Interviewer: The target is a DUF2185 domain-containing protein from Gammaproteobacteria, possibly just one domain of it.

Its sequence is: MNKNVFDISEDTVVVTSTYIVKEKMPILYVMHEFDEVEGVIWQFHSGNNDYETDKILLVSLKNILNIDTTISDVSNLPVGFIARRKFIGDEWVFCQE

Our helical, 88-residue minibinder starts as: MRRRRRRREIRQEELDIAREILGTIRDIVREARRAPDPERALRTAYERIRTRLRREFENLGDLDGYERQVKNALLGYARFLLYRRARQ

Backbone model:
């Protein structure tokens, strides 16, 4: 059972990449952003610094939770912050953007 | 033409229009990065992308919550791509 501890619906559209979904790289970099006009945006990325548009996928938060249940530890990331870790199971480090 | 809006799971086929818009975002960002005053050009590029996304999604007619979320996700990615600083 993949419990959603985020404060948004698991059907919410989020940004990720083919590195995570297709190549199965670990999720090591997470962003939580908010725009008063455009809304709340979560992004889940690998640590390889490749953010080219041909690598970007839009998926549901449910898809991310099914890929890696340890991302629930990032659910309290404040808006305007990023989170990084070195490997799956490592402690998340929160930084303000 | 009938729109499908009862699905809660993301389908990659339903995101094909998003891929074309991602190509446009890439081109605008690349051009802005080469400008003589890149900081000003990046702010202008962001507003161009916002306007383009609003127009494209408004032309689809009645948006459901899913399509609105797709628009917002594309805009968030565009802002991230334009304004990211250092990542280590």
């Amino acid at each position: 059972m993949n419990k959603n501890v985020f404060d948004i619906s698991e059907d919410t559209v989020v940004v990720t990449s083919t590195y995570i979904v297709k190549e199965k790289m670990p999720i090591l970099y997470v962003m939580h952003e908010f725009d008063e006009v455009e809304g709340v945006i979560w992004q889940f990325h690998s640590g390889n610094n490749d953010y080219e548009t041909d690598k970007i996928l839009l998926v549901s938060l449910k898809n991310i939770l099914n890929i890696d249940t340890t991302i629930s530890d990032v659910s309290n990331l404040p808006v305007g912050f990023i989170a990084r870790r070195k490997f799956i199971g490592d402690e998340w480090v929160f930084c303000q953007e | 033409m009938r729109r499908r809006r009862r699905r809660r799971e993301i389908r990659q086929e339903e995101l094909d229009i998003a891929r074309e818009i991602l190509g446009t975002i890439r081109d605008i960002v690349r051009e802005a990065r080469r400008a003589p005053d890149p900081e000003r050009a990046l702010r202008t590029a962001y507003e161009r992308i916002r306007t383009r996304l609003r127009r494209e999604f408004e032309n689809l007619g009645d948006l459901d919550g899913y399509e609105r979320q797709v628009k917002n996700a594309l805009l968030g990615y565009a802002r991230f791509l334009l304004y990211r600083r250092a990542r280590q």

Where does it sit?

Designer: Mainly with its third helix against the target's strands and neighboring loops. The site includes nonpolar Val13, Met31, Ile56 and Leu58, polar Gln43, Tyr51 and Thr53, and acidic Glu33, Asp35 and Glu38. Every structure and binding effect here is inferred by computation, not observed.

Interviewer: Each variant is compared with the working design, the best so far. What happens with Lys71→Ala in the binder's third helix, where lysine grazes target Glu38?

Designer: It comes out ahead in the prediction and becomes the working design. Alanine makes no steady contact, but the pose shifts: binder Arg26 gains a salt bridge to target Glu52, while binder Arg50 loses its bridge to Glu38. The benefit may lie in that repositioning.

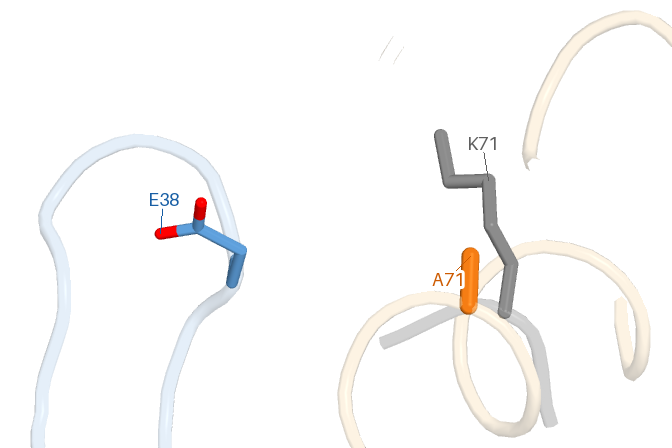
Lys71→Ala near target Glu38, with the old side chain gray, the new one orange and target residues blue. Dashes in these pictures mark polar contacts in a single prediction; the discussion ignores those that don't recur across predictions.

Interviewer: In the same helix, Ala73 rests against target Leu58. What about Ala73→Ile?

Designer: That is predicted to be harmful. Isoleucine also reaches target Val13, but binder Gly76 and Tyr77 lose hydrogen bonds to target Gln43 and Thr53 respectively. The extra bulk probably keeps the helix from seating properly.

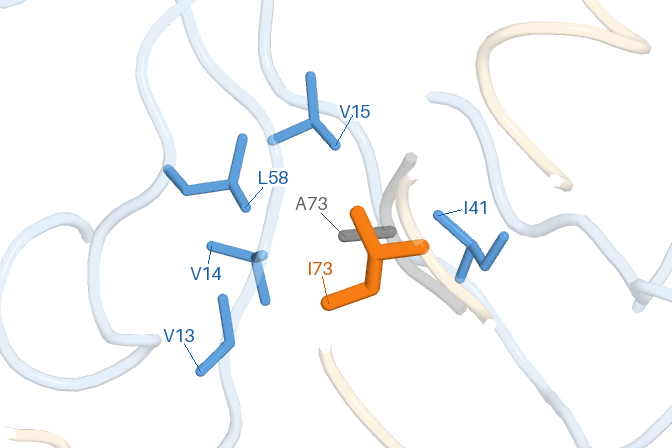
Ala73→Ile with target Val13, Val15, Ile41 and Leu58.

Interviewer: Take Arg7→Tyr with Leu75→Val. The loop arginine brushes target Asp11, and the third-helix leucine lies against target Glu38.

Designer: The pair comes out far behind in the prediction. Neither new residue holds a steady contact, and binder Ala73 leaves target Leu58. Valine is shorter and less suited to helices than leucine, which may matter, but the two effects cannot be separated.

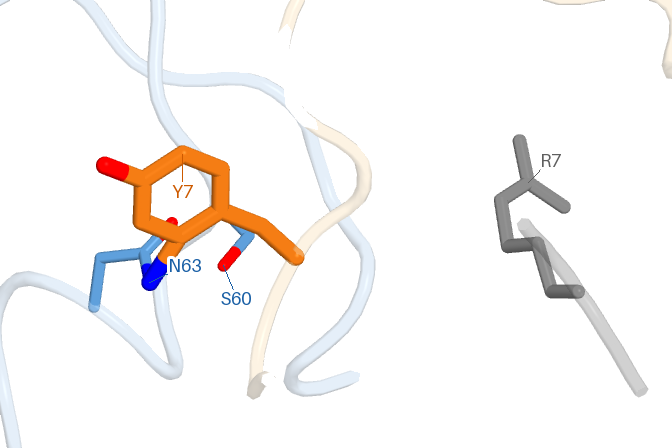
Arg7→Tyr near target Ser60 and Asn63, with the old binder overlaid on the new pose.

Interviewer: And Leu22→Ala, in the first helix, where leucine packs against target Ile56?

Designer: The prediction puts it behind. Alanine only skims target Thr53, and although binder Arg19 now meets target Leu57, that apparently cannot make up for the lost hydrophobic packing.

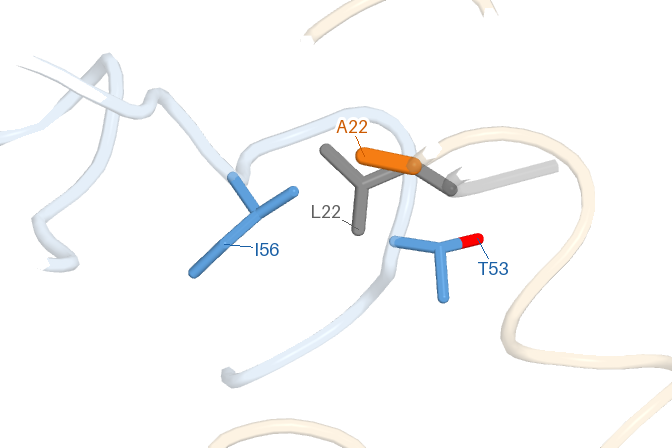
Leu22→Ala with target Thr53 and Ile56.

Interviewer: Phe80, in the third helix, touches target Tyr29, Met31, Gln43 and Tyr51. How does Phe80→Tyr fare?

Designer: It is predicted to be very harmful, and the complex can no longer be modelled with confidence. The added hydroxyl may lack room or a hydrogen-bond partner, though without a reliable structure that is conjecture.

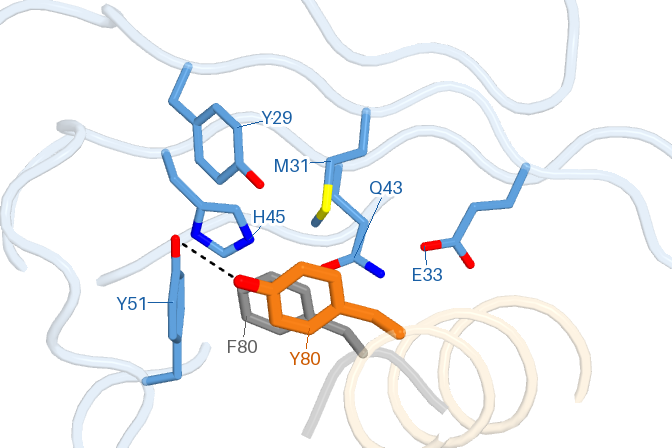
Phe80→Tyr among target Tyr29, Met31, Gln43 and Tyr51.

Interviewer: Nearby, binder Tyr77 hydrogen-bonds to the target backbone at Tyr51 and Thr53 and leans on Thr53 and Ile56. What does Tyr77→Arg do?

Designer: It falls far behind in the prediction, with no trustworthy binding arrangement. Tyrosine combines a flat packing surface with a rigidly positioned hydroxyl, and a flexible, charged arginine probably cannot do both jobs.

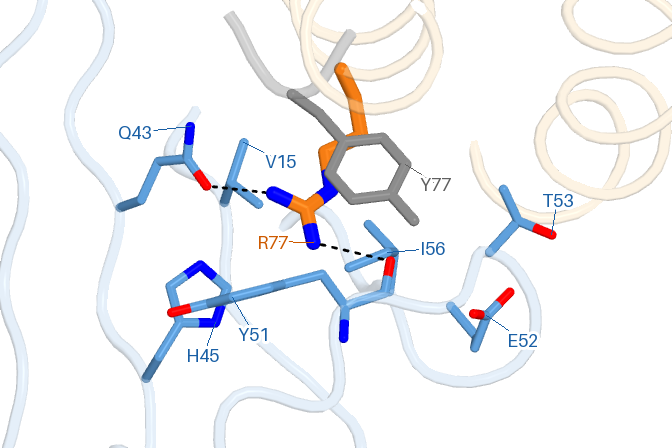
Tyr77→Arg with target Tyr51, Thr53 and Ile56.

Interviewer: Consider Asn72→Asp with Arg87→Lys. The third-helix asparagine touches target Glu38 and hydrogen-bonds to its backbone, while the tail arginine forms a salt bridge with target Glu97.

Designer: Together they are predicted to be harmful. Asp72 touches target Glu38 and Ile41 without that hydrogen bond, and Lys87 has no steady partner. A negative charge beside an acidic loop could be costly, but so could the lost salt bridge.

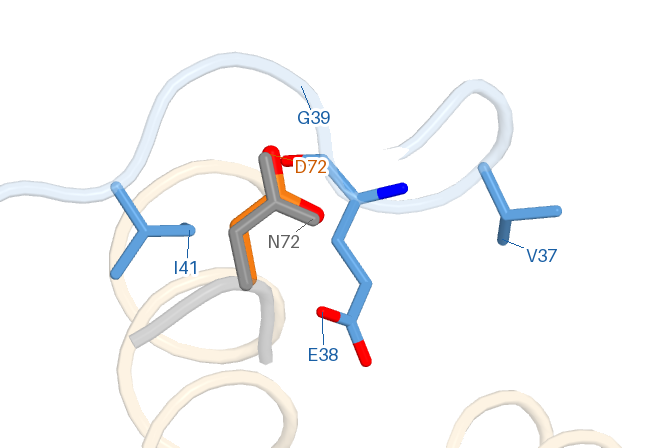
Asn72→Asp beside target Glu38, Gly39 and Ile41.

Interviewer: What of Tyr46→Phe with Gly76→Ser? The second-helix tyrosine contacts target Val37 and Glu38, and the third-helix glycine hydrogen-bonds through its backbone to target Gln43.

Designer: This variant comes out ahead in the prediction, so both replacements enter the working design. Phe46 has no steady target contact. Ser76 keeps the backbone bond, adds hydrogen bonds to target Glu33 and Gln43, and packs against Ile41. A small hydroxyl plausibly suits this polar spot, though neither replacement can be credited alone.

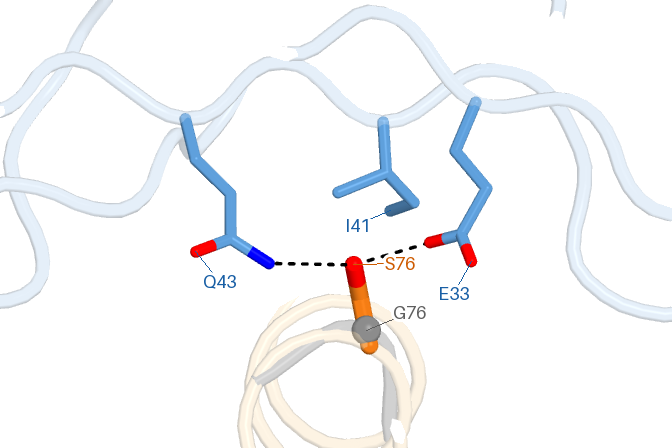
Gly76→Ser with target Glu33, Ile41 and Gln43.

Interviewer: Suppose we combine Arg6→Phe and Ala73→Phe. The loop arginine has no regular partner, and the alanine sits on target Leu58.

Designer: The prediction places that far behind, and no dependable pose emerges. Crowding at position 73 would fit the isoleucine result, but Phe6 may contribute too.

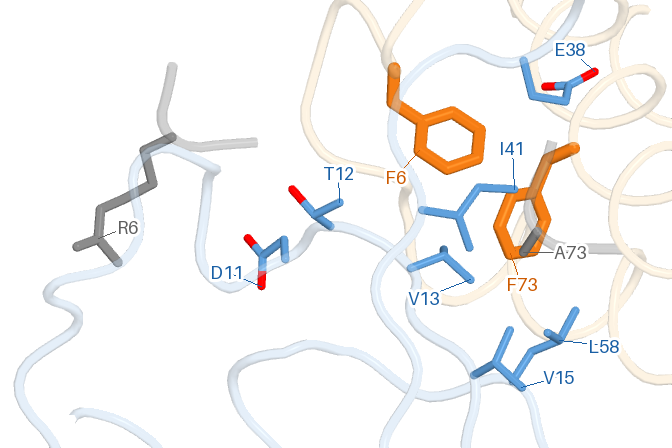
Ala73→Phe and Arg6→Phe, with target residues including Val13, Ile41 and Leu58.

Interviewer: Gln69, in the third helix, contacts target Thr12 and Val13 and hydrogen-bonds to the Val13 backbone. How about Gln69→Glu?

Designer: It is predicted to be harmless, with no real gain, so glutamine stays. Glutamate loses Thr12 but keeps the packing and hydrogen bond at Val13, presumably because it has a similar shape and can also accept a hydrogen bond.

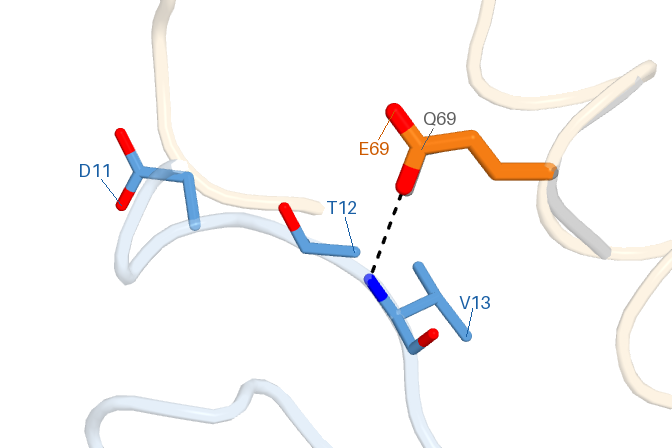
Gln69→Glu with target Asp11, Thr12 and Val13.

Interviewer: And Asn72→Leu? The asparagine now touches target Glu38 and Ile41, still bonding to the Glu38 backbone.

Designer: That comes out about level in the prediction and is not kept. Leucine lies along the target from Glu38 to Ile41, while binder Leu75 loses contact with Glu38. Broader packing seems to offset the missing hydrogen bond, so that bond looks replaceable.

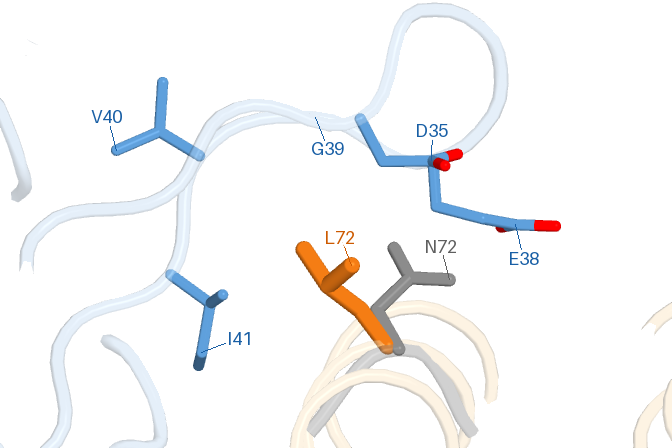
Asn72→Leu along target Glu38, Gly39, Val40 and Ile41.

Interviewer: What about Arg4→Gly, in the opening loop, where arginine has no lasting target contact?

Designer: The predicted effect is neutral, and Arg4 remains. Glycine makes no steady contact either, so this position probably contributes little to the interface.

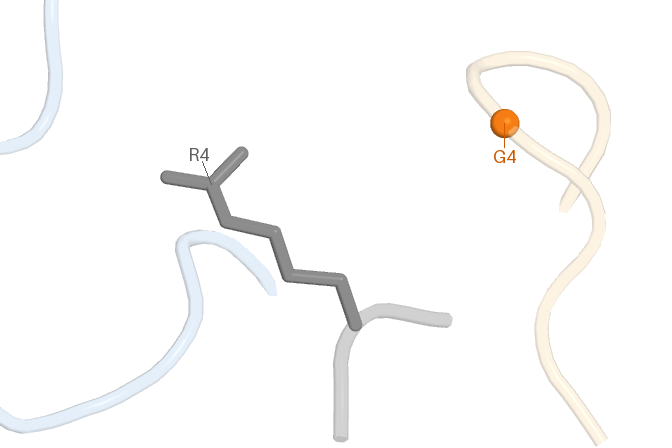
Arg4→Gly, with the old binder overlaid on the new pose and no target residue close enough to draw.

Interviewer: Leu15, in the first helix, packs against target Leu58. What follows from Leu15→Lys?

Designer: It is predicted to be harmless, but is not adopted. Lysine gives up that contact. Elsewhere, binder Ile10 meets target Val59, and binder Glu9 loses a salt bridge to target Lys62. Leu15's packing appears dispensable, perhaps because other binder residues also cover Leu58.

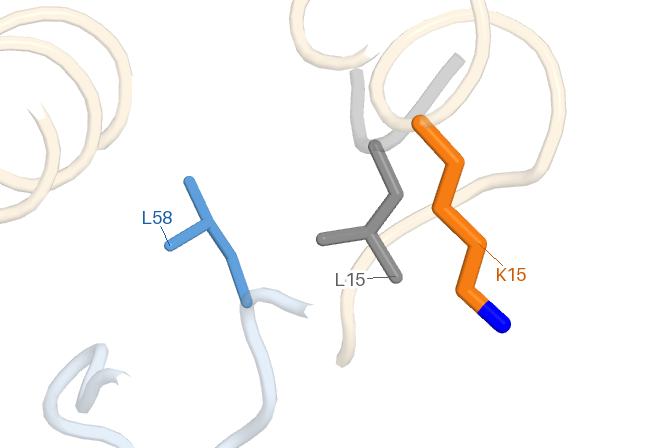
Leu15→Lys near target Leu58.

Interviewer: Ser76 hydrogen-bonds to target Glu33 and Gln43 and touches Ile41. How does Ser76→His compare?

Designer: It comes out behind in the prediction. Histidine still bonds to Glu33 and touches Ile41, and it extends to target Phe34 and Asp35, but the bonds to Gln43 disappear. The ring is likely too large to let the helix settle near that glutamine.

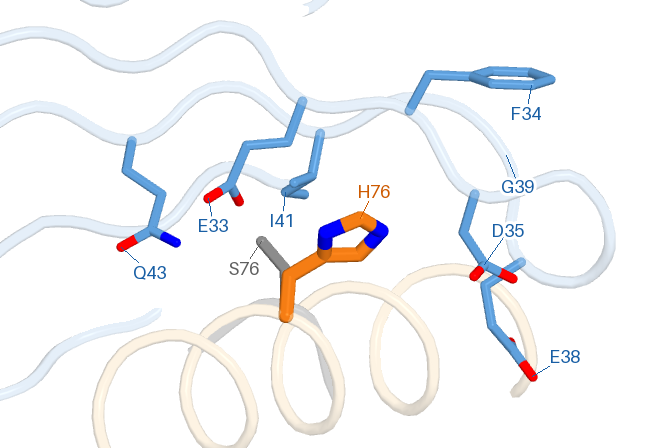
Ser76→His with target Glu33, Phe34, Asp35, Ile41 and Gln43.

Interviewer: What about Phe80→Leu, with the ring currently against target Tyr29, Met31 and Tyr51?

Designer: This replacement is predicted to be helpful and joins the working design. Leucine keeps Met31 and Tyr51 but lets go of Tyr29. Meanwhile binder Tyr77 packs against target Tyr51, binder Leu22 reaches target Thr53, and binder Asn72 bonds to the target's Val40 backbone. A smaller nonpolar side chain may let the surfaces fit better, which agrees with tyrosine's poor showing here.

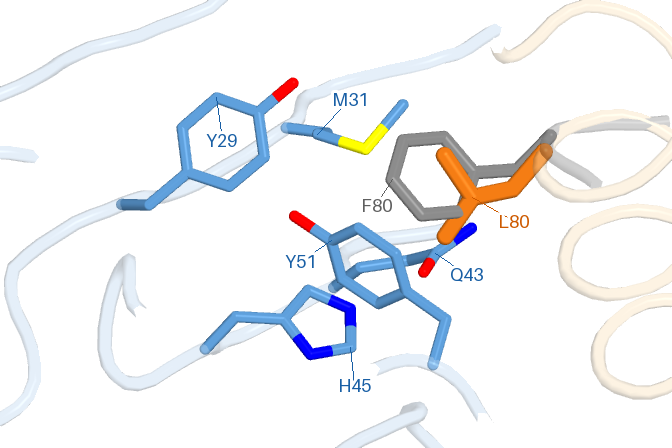
Phe80→Leu with target Tyr29, Met31 and Tyr51.

Interviewer: Glu9, in the opening loop, has only glancing contact with target Asp11. What does Glu9→Lys bring?

Designer: The prediction has it behind. Lysine finds no steady partner, and the contacts do not explain the decline.

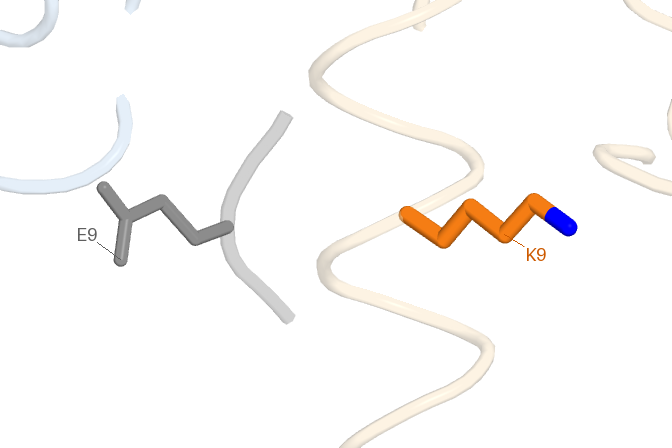
Glu9→Lys, with the old binder overlaid on the new pose and no target residue within drawing range.

Interviewer: And Leu22→Trp, where the first-helix leucine now rests on target Thr53 and Ile56?

Designer: It is predicted to be strongly harmful. Tryptophan retains those contacts and spreads onto target Leu57 and Leu58, but touching more need not mean fitting better. Since alanine also lost ground, this spot seems to suit an intermediate size.

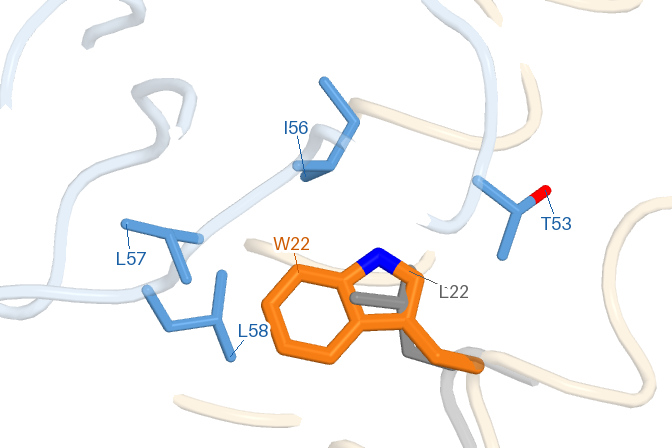
Leu22→Trp against target Thr53, Ile56, Leu57 and Leu58.

Interviewer: Which design is best overall?

Designer: The one carrying Lys71→Ala, Tyr46→Phe, Gly76→Ser and Phe80→Leu. It comes out far ahead of the start in the prediction, with a confidently modelled interface.

Its sequence is: MRRRRRRREIRQEELDIAREILGTIRDIVREARRAPDPERALRTAFERIRTRLRREFENLGDLDGYERQVANALLSYARLLLYRRARQ

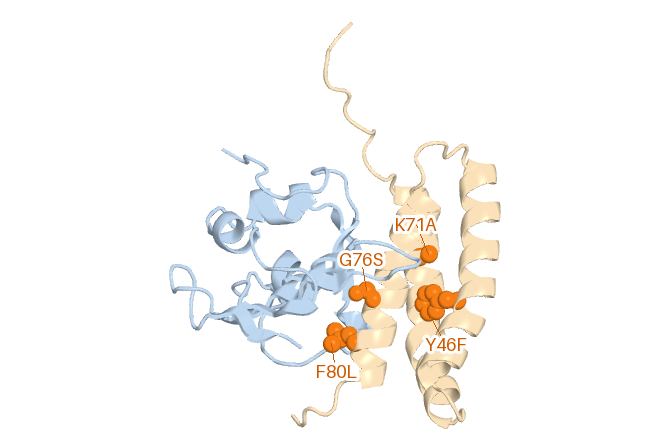
The whole final complex, with the target pale blue, the binder pale orange and the side chains that differ from the start as orange spheres.

Interviewer: So what does this target want from a binder?

Designer: The predictions favor a closely fitted third helix. That means a small alanine at 73 against target Leu58, and probably serine at 76 for target Glu33 and Gln43. It also means tyrosine at 77, bonding to the target backbone at Tyr51 and Thr53, and leucine at 80 against target Met31 and Tyr51. Alanine is preferred to lysine at 71.

From the first helix, they favor a medium-sized hydrophobe at 22 over target Thr53 and Ile56. In the final model, binder Arg26, Arg43 and Arg50 pair with target Glu52, Asp35 and Glu38 respectively, though none was varied. There is more freedom at binder positions 4 and 15, at 69, which takes glutamine or glutamate, and at 72, which takes asparagine or leucine.

The predictions argue against extra bulk at 22, 73, 76 and 80, shrinking 22 to alanine, arginine at 77, lysine at 9 and, less certainly, aspartate at 72. At the core of this interface, they favor side chains that fit over those that merely reach more of the target.